Substitutions in a minibinder against a Sutterellaceae peroxiredoxin

The target is a thioredoxin-dependent peroxiredoxin from Sutterellaceae.

Target sequence: MTEEVLKVGEPAPDFALKDDHGCVRTLKDFQGRKLILYFYPEDETPGCTIEAQGFRDHLEDFARAGWQVVGVSNDDVAAHCGFRDHHGLNFPLLCDVDRTLSNDCALMSEQVKDGKMRIRINRSTLLIDENGRLLKVMRGVAAREHVAELLQMLCSK

Starting minibinder: HPGLPPLTAAEAIKMLRYLWRLRRRYHRLMRRYRHDPRMQARLKRAYRRYRRRFAAFMRYLNQ

Folding the sequences together gives this model.
């Protein structure tokens, strides 16, 4: 059997990525609190916008349950800055422009469109504990239901 | 590689799947040698080189 790239209980892959303000952020910068690290295909697409707005609208609910939220896509700083400003987003967006973090996490798949190969992120979420260790890997989540799913799972009494 | 002819979609997928097999191999080796600091250092250096090659391939595909 092929061993999984991500394993619950192991450290999450490290990173050093610029955020939506151009500041380099690392996994260590988020230690001390539980982390929702969610990966989405592309800024400004309808599904990705709905998902980001859901996290924006419920950020306080996640915080009360001990979770911070950070988004990741392959978009650059200028794109993330625009996406943040356009929708009033209130959590960091990380720029995995070279796709190394998405690849380290095995979150990408190939697609062929118009005779050309396109590589895109499968919408996924990593739940990471206060010490940077994986608690859960959620692959192929639905954009419209995912925030509600996380609220039920992490914030419900 | 600069100057190479454009890859077909099939060739690009084949190279990508090779790179993904190599990623899995590095993860297996890092787990196998998790208690060996010298091997861990060697594997981490090799994996950083792998990351750079993967990023370069992604940039090549997006030209």
């Amino acid at each position: 059997m092929t061993e999984e790239v991500l394993k619950v209980g192991e450290p999450a892959p490290d990173f050093a990525l610029k955020d939506d303000h151009g500041c380099v952020r690392t996994l260590k910068d988020f230690q001390g609190r539980k982390l929702i690290l969610y990966f989405y295909p592309e800024d400004e697409t309808p599904g990705c916008t709905i998902e980001a707005q859901g996290f924006r609208d419920h950020l306080e609910d996640f915080a009360r349950a001990g979770w911070q939220v950070v988004g990741v896509s392959n978009d650059d700083v200028a794109a993330h800055c625009g996406f943040r400003d356009h929708h009033g987003l209130n959590f960091p967006l990380l720029c995995d422009v070279d796709r190394t973090l998405s690849n380290d996490c095995a979150l990408m798949s190939e697609q062929v469109k118009d005779g050309k190969m396109r590589i895109r992120i499968n919408r996924s979420t990593l739940l990471i504990d206060e010490n940077g260790r994986l608690l859960k890997v959620m692959r192929g989540v639905a954009a419209r239901e995912h925030v509600a799913e996380l609220l039920q799972m992490l914030c419900s009494k | 590689h600069p100057g190479l002819p454009p890859l077909t979609a099939a060739e690009a997928i084949k190279m990508l799947r090779y790179l993904w097999r190599l990623r899995r191999r590095y993860h297996r080796l890092m787990r196998r040698y998790r208690h060996d600091p010298r091997m861990q250092a060697r594997l981490k250096r090799a994996y950083r080189r792998y990351r750079r090659r993967f990023a370069a391939f992604m940039r090549y595909l997006n030209q």

Nothing here rests on a binding experiment: every structure and every effect is a prediction.

We begin with Arg31Tyr/Tyr47Trp/Ala55His. In the starting binder, our first reference, Arg31 on helix 1 forms a salt bridge with target Glu10 and hydrogen bonds to the backbone of target Glu4 and Val5. On helix 2, Tyr47 hydrogen bonds to target Asp104, and Ala55 rests against target Asp98. Predicted binding is greatly reduced, and the mutant has no reliable docked structure. Losing the arginine's charge is one plausible cause, but we cannot separate the three substitutions.

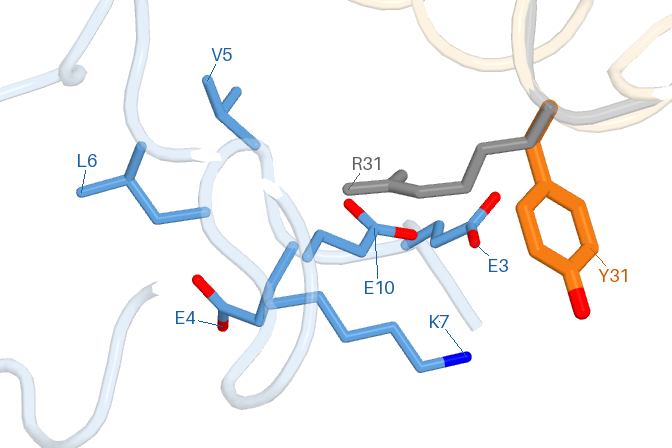
Arg31Tyr overlaid on the reference pose near target Glu4, Val5 and Glu10, with the old side chain gray, the new one orange and target residues blue. The close-ups each come from a single predicted structure, whose polar contacts are dashed; the text counts only contacts that most of the models share.

Next is Arg24Glu, on helix 1, where the arginine only grazes target Thr2, Glu3 and Val5. The substitution is predicted to be advantageous, and this mutant becomes the reference. The glutamate is just as peripheral, brushing target Met1, Glu4 and Val5, so the contacts do not explain the gain.

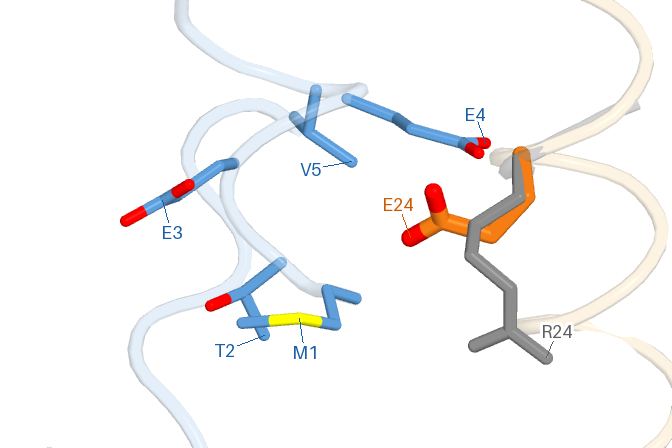
Arg24Glu beside target residues Met1 to Val5.

Ile13Leu/Lys14Ala/His27Tyr changes three positions on helix 1. Binder Ile13 lies against target Met117 and His27 against target Val5, while Lys14 has no lasting partner. The combination is predicted to be very damaging, and we keep the reference. With no dependable pose to inspect, we cannot assign the loss to any one substitution.

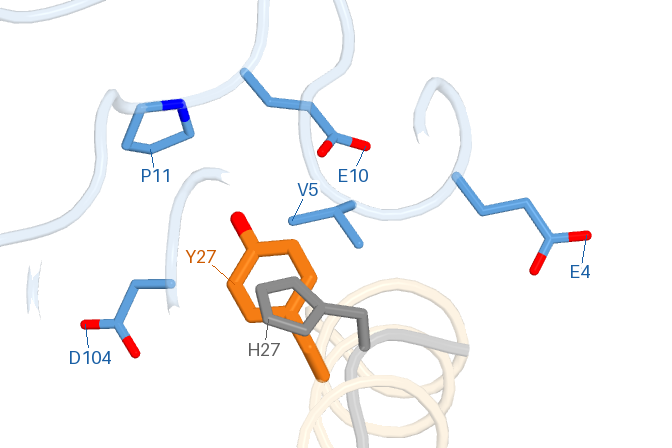
His27Tyr overlaid on the reference pose near target Val5 and Asp104.

Now consider Ala9Val/Met15Tyr/His27Tyr. Binder Ala9 just reaches target Met117, Met15 makes no consistent contact, and His27 sits on target Val5. Predicted binding is sharply reduced, again without a credible complex. All three side chains grow, but we cannot tell whether the added bulk is responsible.

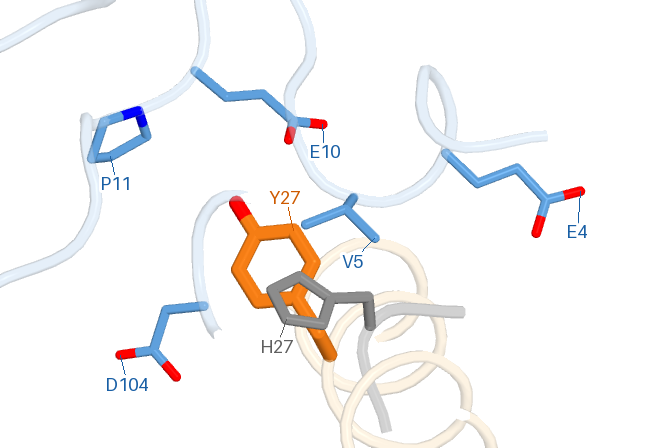
His27Tyr placed on the reference pose, with target Glu4, Val5 and Asp104.

Ala55Gly removes the methyl group that helix 2 sets against target Asp98. This is predicted to be harmful. The glycine hardly reaches target Asp98 and Thr100, although binder Arg59 gains packing against that aspartate. The likely costs are the lost methyl contact and a less stable helix, since glycine makes a backbone more flexible.

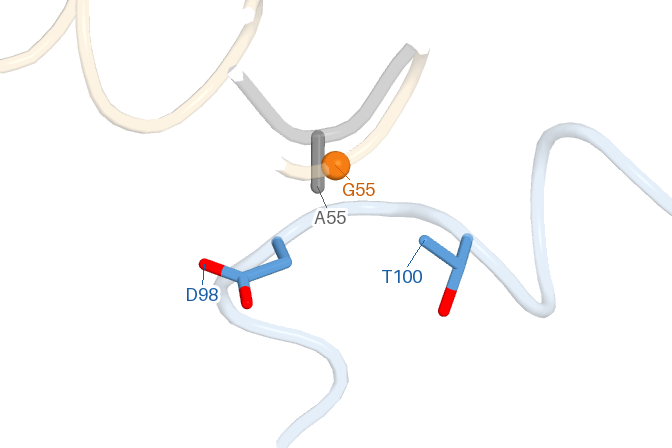
Ala55Gly next to target Asp98 and Thr100.

One position earlier we have Phe54His. The binder's phenylalanine nestles among target Arg99, Thr100, Asn103 and Met108. The substitution is predicted to be highly damaging, leaving no trustworthy pose. Histidine keeps a flat ring but is smaller and more polar, which suggests that this site needs a broad nonpolar surface.

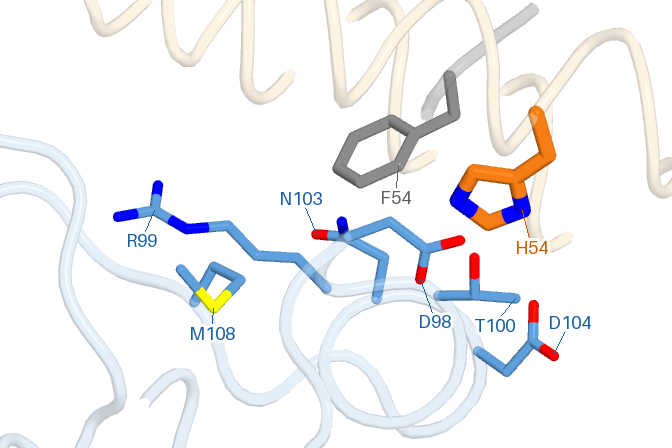
Phe54His among target Arg99, Thr100, Asn103 and Met108.

Back on helix 1, we try Arg23Gln. The arginine lies against target Val5, Asn103 and Ala106 and hydrogen bonds to both the side chain and the backbone of Asn103. Predicted binding is strongly reduced. Glutamine keeps only the backbone bond, and binder Arg31 loses its salt bridge to target Glu10. Arginine's reach and multiple hydrogen bond donors probably help seat this stretch of helix.

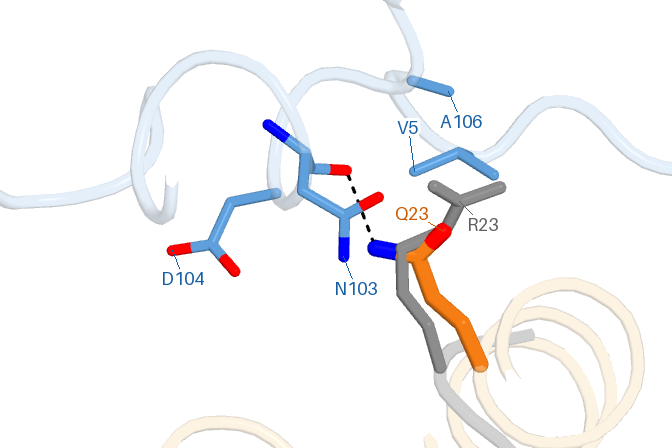
Arg23Gln near target Val5, Asn103 and Ala106.

Trp20His/Glu24Ser/Arg51Trp involves both helices. Binder Trp20 hydrogen bonds to target Asn103 and covers target Met108 and Ser109, Glu24 skims the target's amino terminus, and Arg51 pairs with target Asp104. Together the substitutions are predicted to be very harmful, and no convincing complex emerges. Shrinking the large ring and removing the salt bridge could each contribute.

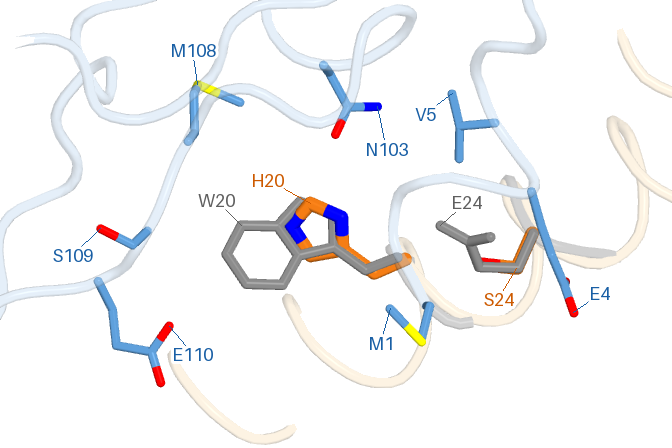
Trp20His and Glu24Ser overlaid on the reference pose, with target Glu4, Val5, Asn103 and Met108.

In His27Tyr/His35Gly/Asn62Ser, binder His27 starts out against target Val5, His35 is in a loop with no regular target contact, and Asn62, at the end of helix 2, just touches target Arg99. Predicted binding is much reduced, and the docking is uncertain. These few contacts offer no clear explanation.

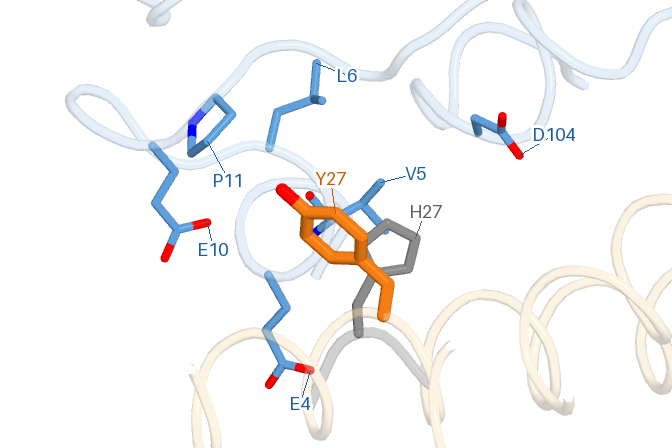
His27Tyr superimposed on the reference pose near target Val5, Leu6 and Asp104.

Asn62Lys changes only the asparagine that grazes target Arg99. It is predicted to be severely damaging, with no reliable placement of the binder. Repulsion between the new lysine and that arginine is a reasonable guess. Even a marginal position may be sensitive to charge.

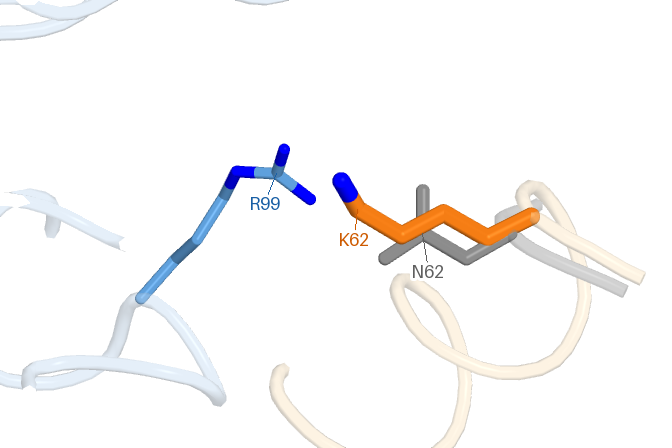
Asn62Lys overlaid on the reference pose beside target Arg99.

We turn to Ala12Gln/Ile13Leu/His27Tyr. Binder Ala12 scarcely reaches target Met117, Ile13 lies against that methionine, and His27 rests on target Val5. Predicted binding is improved, and this mutant becomes the reference, retaining Glu24. Gln12 now packs against target Met117, and Leu13 against both Met117 and Glu110. Tyr27 keeps the Val5 contact and adds a hydrogen bond to the backbone of target Asp104. Binder Ala9 and Leu16 also gain contacts, with target Gly115 and Met117 respectively.

Fuller coverage of the methionine and the extra hydrogen bond may explain the gain. Yet Tyr27 appeared in three mutants that fared badly, one of which also carried Leu13. Their effect seems to depend on the accompanying substitutions, so the credit belongs to the combination.

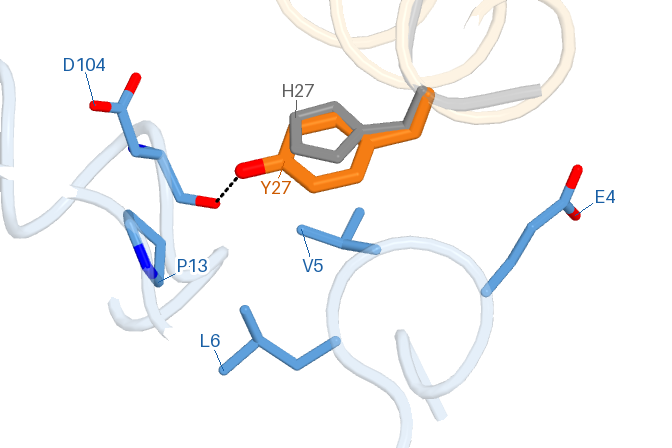
His27Tyr near target Val5, Pro13 and Asp104.

Phe54Met replaces the binder ring that contacts target Arg99, Asn103 and Met108. The substitution is predicted to be harmful. Methionine holds on to Asn103 alone, and other contacts shift: binder Arg23, for example, trades its packing on target Asn103 for Asp104. Taken with the histidine mutant, this suggests that the site wants both the nonpolar character and the breadth of phenylalanine.

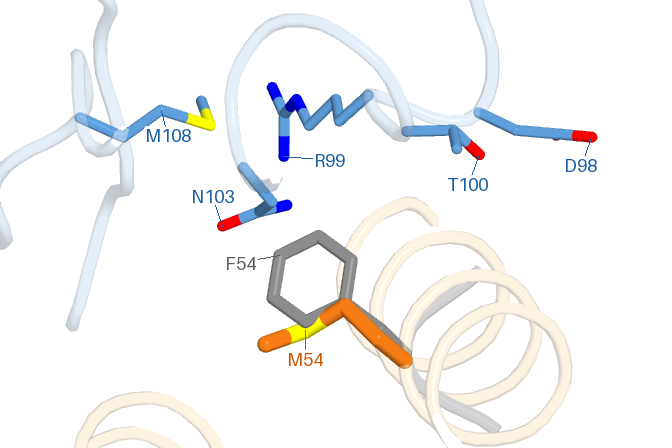
Phe54Met with target Arg99, Asn103 and Met108.

Tyr27Val/Tyr47Asn/Arg51Lys alters three binder residues that meet target Asp104. Tyr27 hydrogen bonds to its backbone while touching target Val5, Tyr47 also hydrogen bonds to the aspartate, and Arg51 forms a salt bridge with it. Predicted binding is greatly reduced, and no pose is well supported. The shorter replacements probably cannot maintain this network, though their individual shares are unknown.

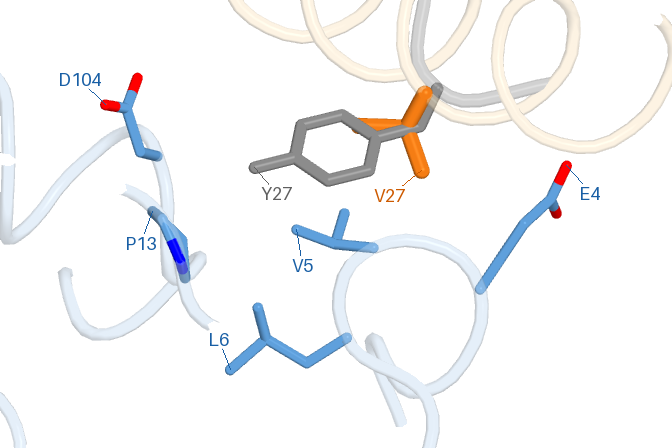
Tyr27Val overlaid on the reference pose near target Val5 and Asp104.

With Gly3Thr/Ala9Val/Glu24Arg we move to the edges of the interface. Binder Gly3, in the opening loop, has no stable target contact, Ala9 touches target Gly115, and Glu24 brushes target Glu4 and Val5. The set is predicted to be tolerated, with essentially no change, and the reference stays. Thr3 remains free, Val9 contacts target Val112 instead, and Arg24 is still peripheral. Binder Leu13 and Leu61 gain packing, while Asn62 loses a hydrogen bond to target Arg99. Gains and losses may cancel, and the earlier advantage of Glu24 is not evident in this setting.

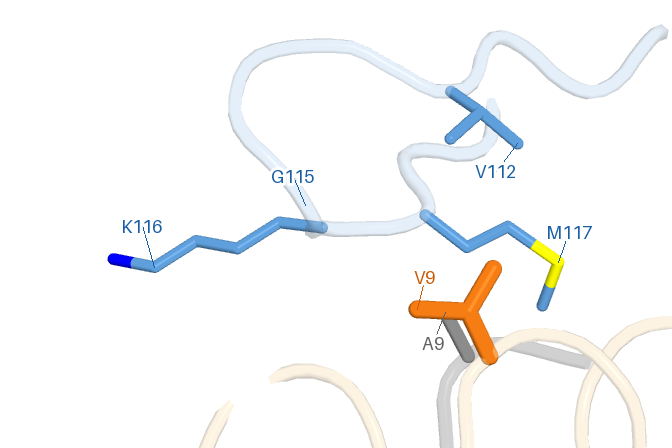
Ala9Val near target Val112, Gly115 and Met117.

Next comes Leu13Glu/Arg51Lys/Leu61Met. Binder Leu13 lies against target Glu110 and Met117, Arg51 pairs with target Asp104, and Leu61 touches target Met117. These substitutions are predicted to be highly harmful, and the binder finds no definite position. A glutamate beside another glutamate and a nonpolar methionine is a likely mismatch, but Lys51 has now appeared in two poor mutants and may also contribute.

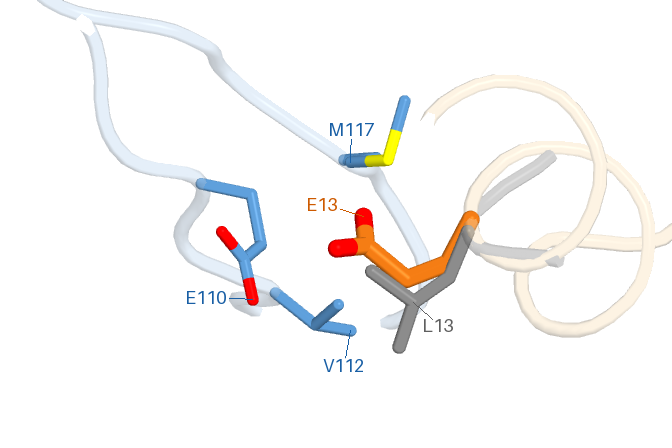
Leu13Glu overlaid on the reference pose beside target Glu110, Val112 and Met117.

Arg23Ser/Arg31Leu/Asn62Lys replaces three hydrogen-bonding residues of the binder. Arg23 bonds to target Asn103, Arg31 to target Glu10 and the backbone of Glu4 and Val5, and Asn62 to target Arg99. Predicted binding is drastically reduced, with no dependable complex. This fits the earlier losses from shortening Arg23 and from introducing Lys62, so we cannot isolate the effect of the leucine.

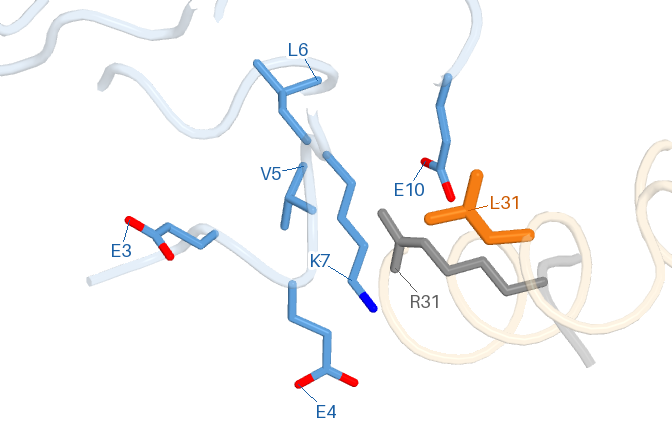
Arg31Leu overlaid on the reference pose near target Glu4, Val5 and Glu10.

Phe57Ile changes a helix 2 ring that contacts target Met117. It is predicted to be very damaging. Isoleucine makes no sustained target contact. Binder Trp20 and Phe54 both lose their packing on target Met108, and Arg31 loses its bond to the backbone of target Val5. Aromatic rings pair well with methionine, and this one may also support the neighboring binder side chains.

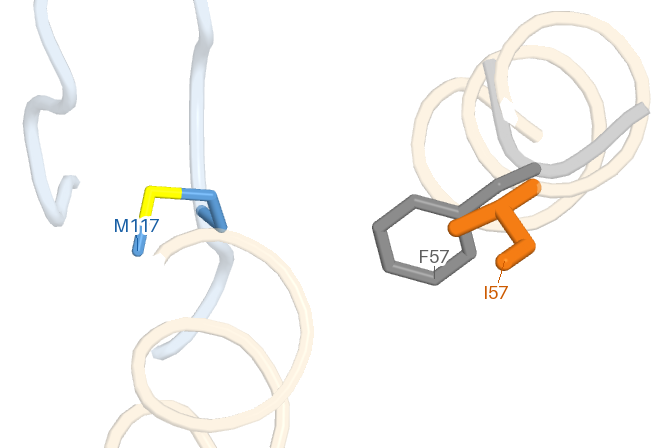
Phe57Ile beside target Met117.

Now take Arg31Ile. The binder's arginine bonds to the backbone of target Glu4 and Val5 and pairs with target Glu10, despite lying near the positive charge of target Lys7. Predicted binding is heavily reduced, and no reliable pose remains. Isoleucine can supply neither the side-chain hydrogen bonds nor the charge. That likely explains the loss, and it agrees with the mutants carrying tyrosine or leucine here.

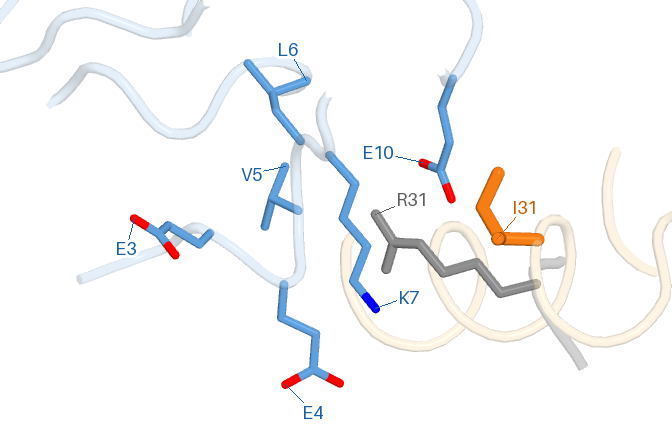
Arg31Ile overlaid on the reference pose with target Glu4, Val5, Lys7 and Glu10.

The best design overall is therefore Ala12Gln/Ile13Leu/Arg24Glu/His27Tyr. Its predicted binding is greatly improved over the start, and its interface is modelled with confidence.

Final minibinder: HPGLPPLTAAEQLKMLRYLWRLRERYYRLMRRYRHDPRMQARLKRAYRRYRRRFAAFMRYLNQ

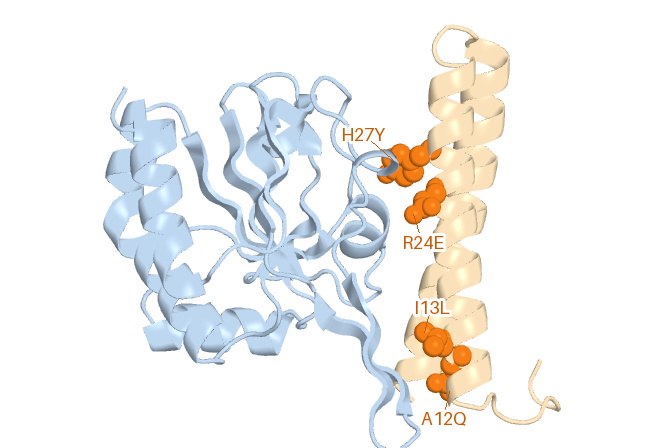
The final complex, with the target pale blue, the binder pale orange and the side chains that differ from the start as orange spheres.

So what does this target want? The predictions favor long hydrogen bond donors on helix 1: Arg23 for target Asn103, and Arg31 for target Glu10 and the nearby backbone. On helix 2 they favor phenylalanine at 54, against target Arg99, Asn103 and Met108, and at 57, against target Met117, with alanine over glycine at 55. Single substitutions support each of these choices.

With less direct evidence, they favor keeping binder Trp20 over target Met108, surrounding target Met117 with Gln12, Leu13, Leu16 and Leu61, and meeting target Asp104 with Tyr27, Tyr47 and Arg51. Binder Arg17, Arg28 and Arg59 add salt bridges to target Glu110, Glu4 and Asp98, though none was varied. Positions 3, 9 and 24 appear to allow some latitude. The predictions argue against shortening the arginines at 23 and 31, replacing the phenylalanines with smaller side chains, and placing a lysine at 62 beside target Arg99.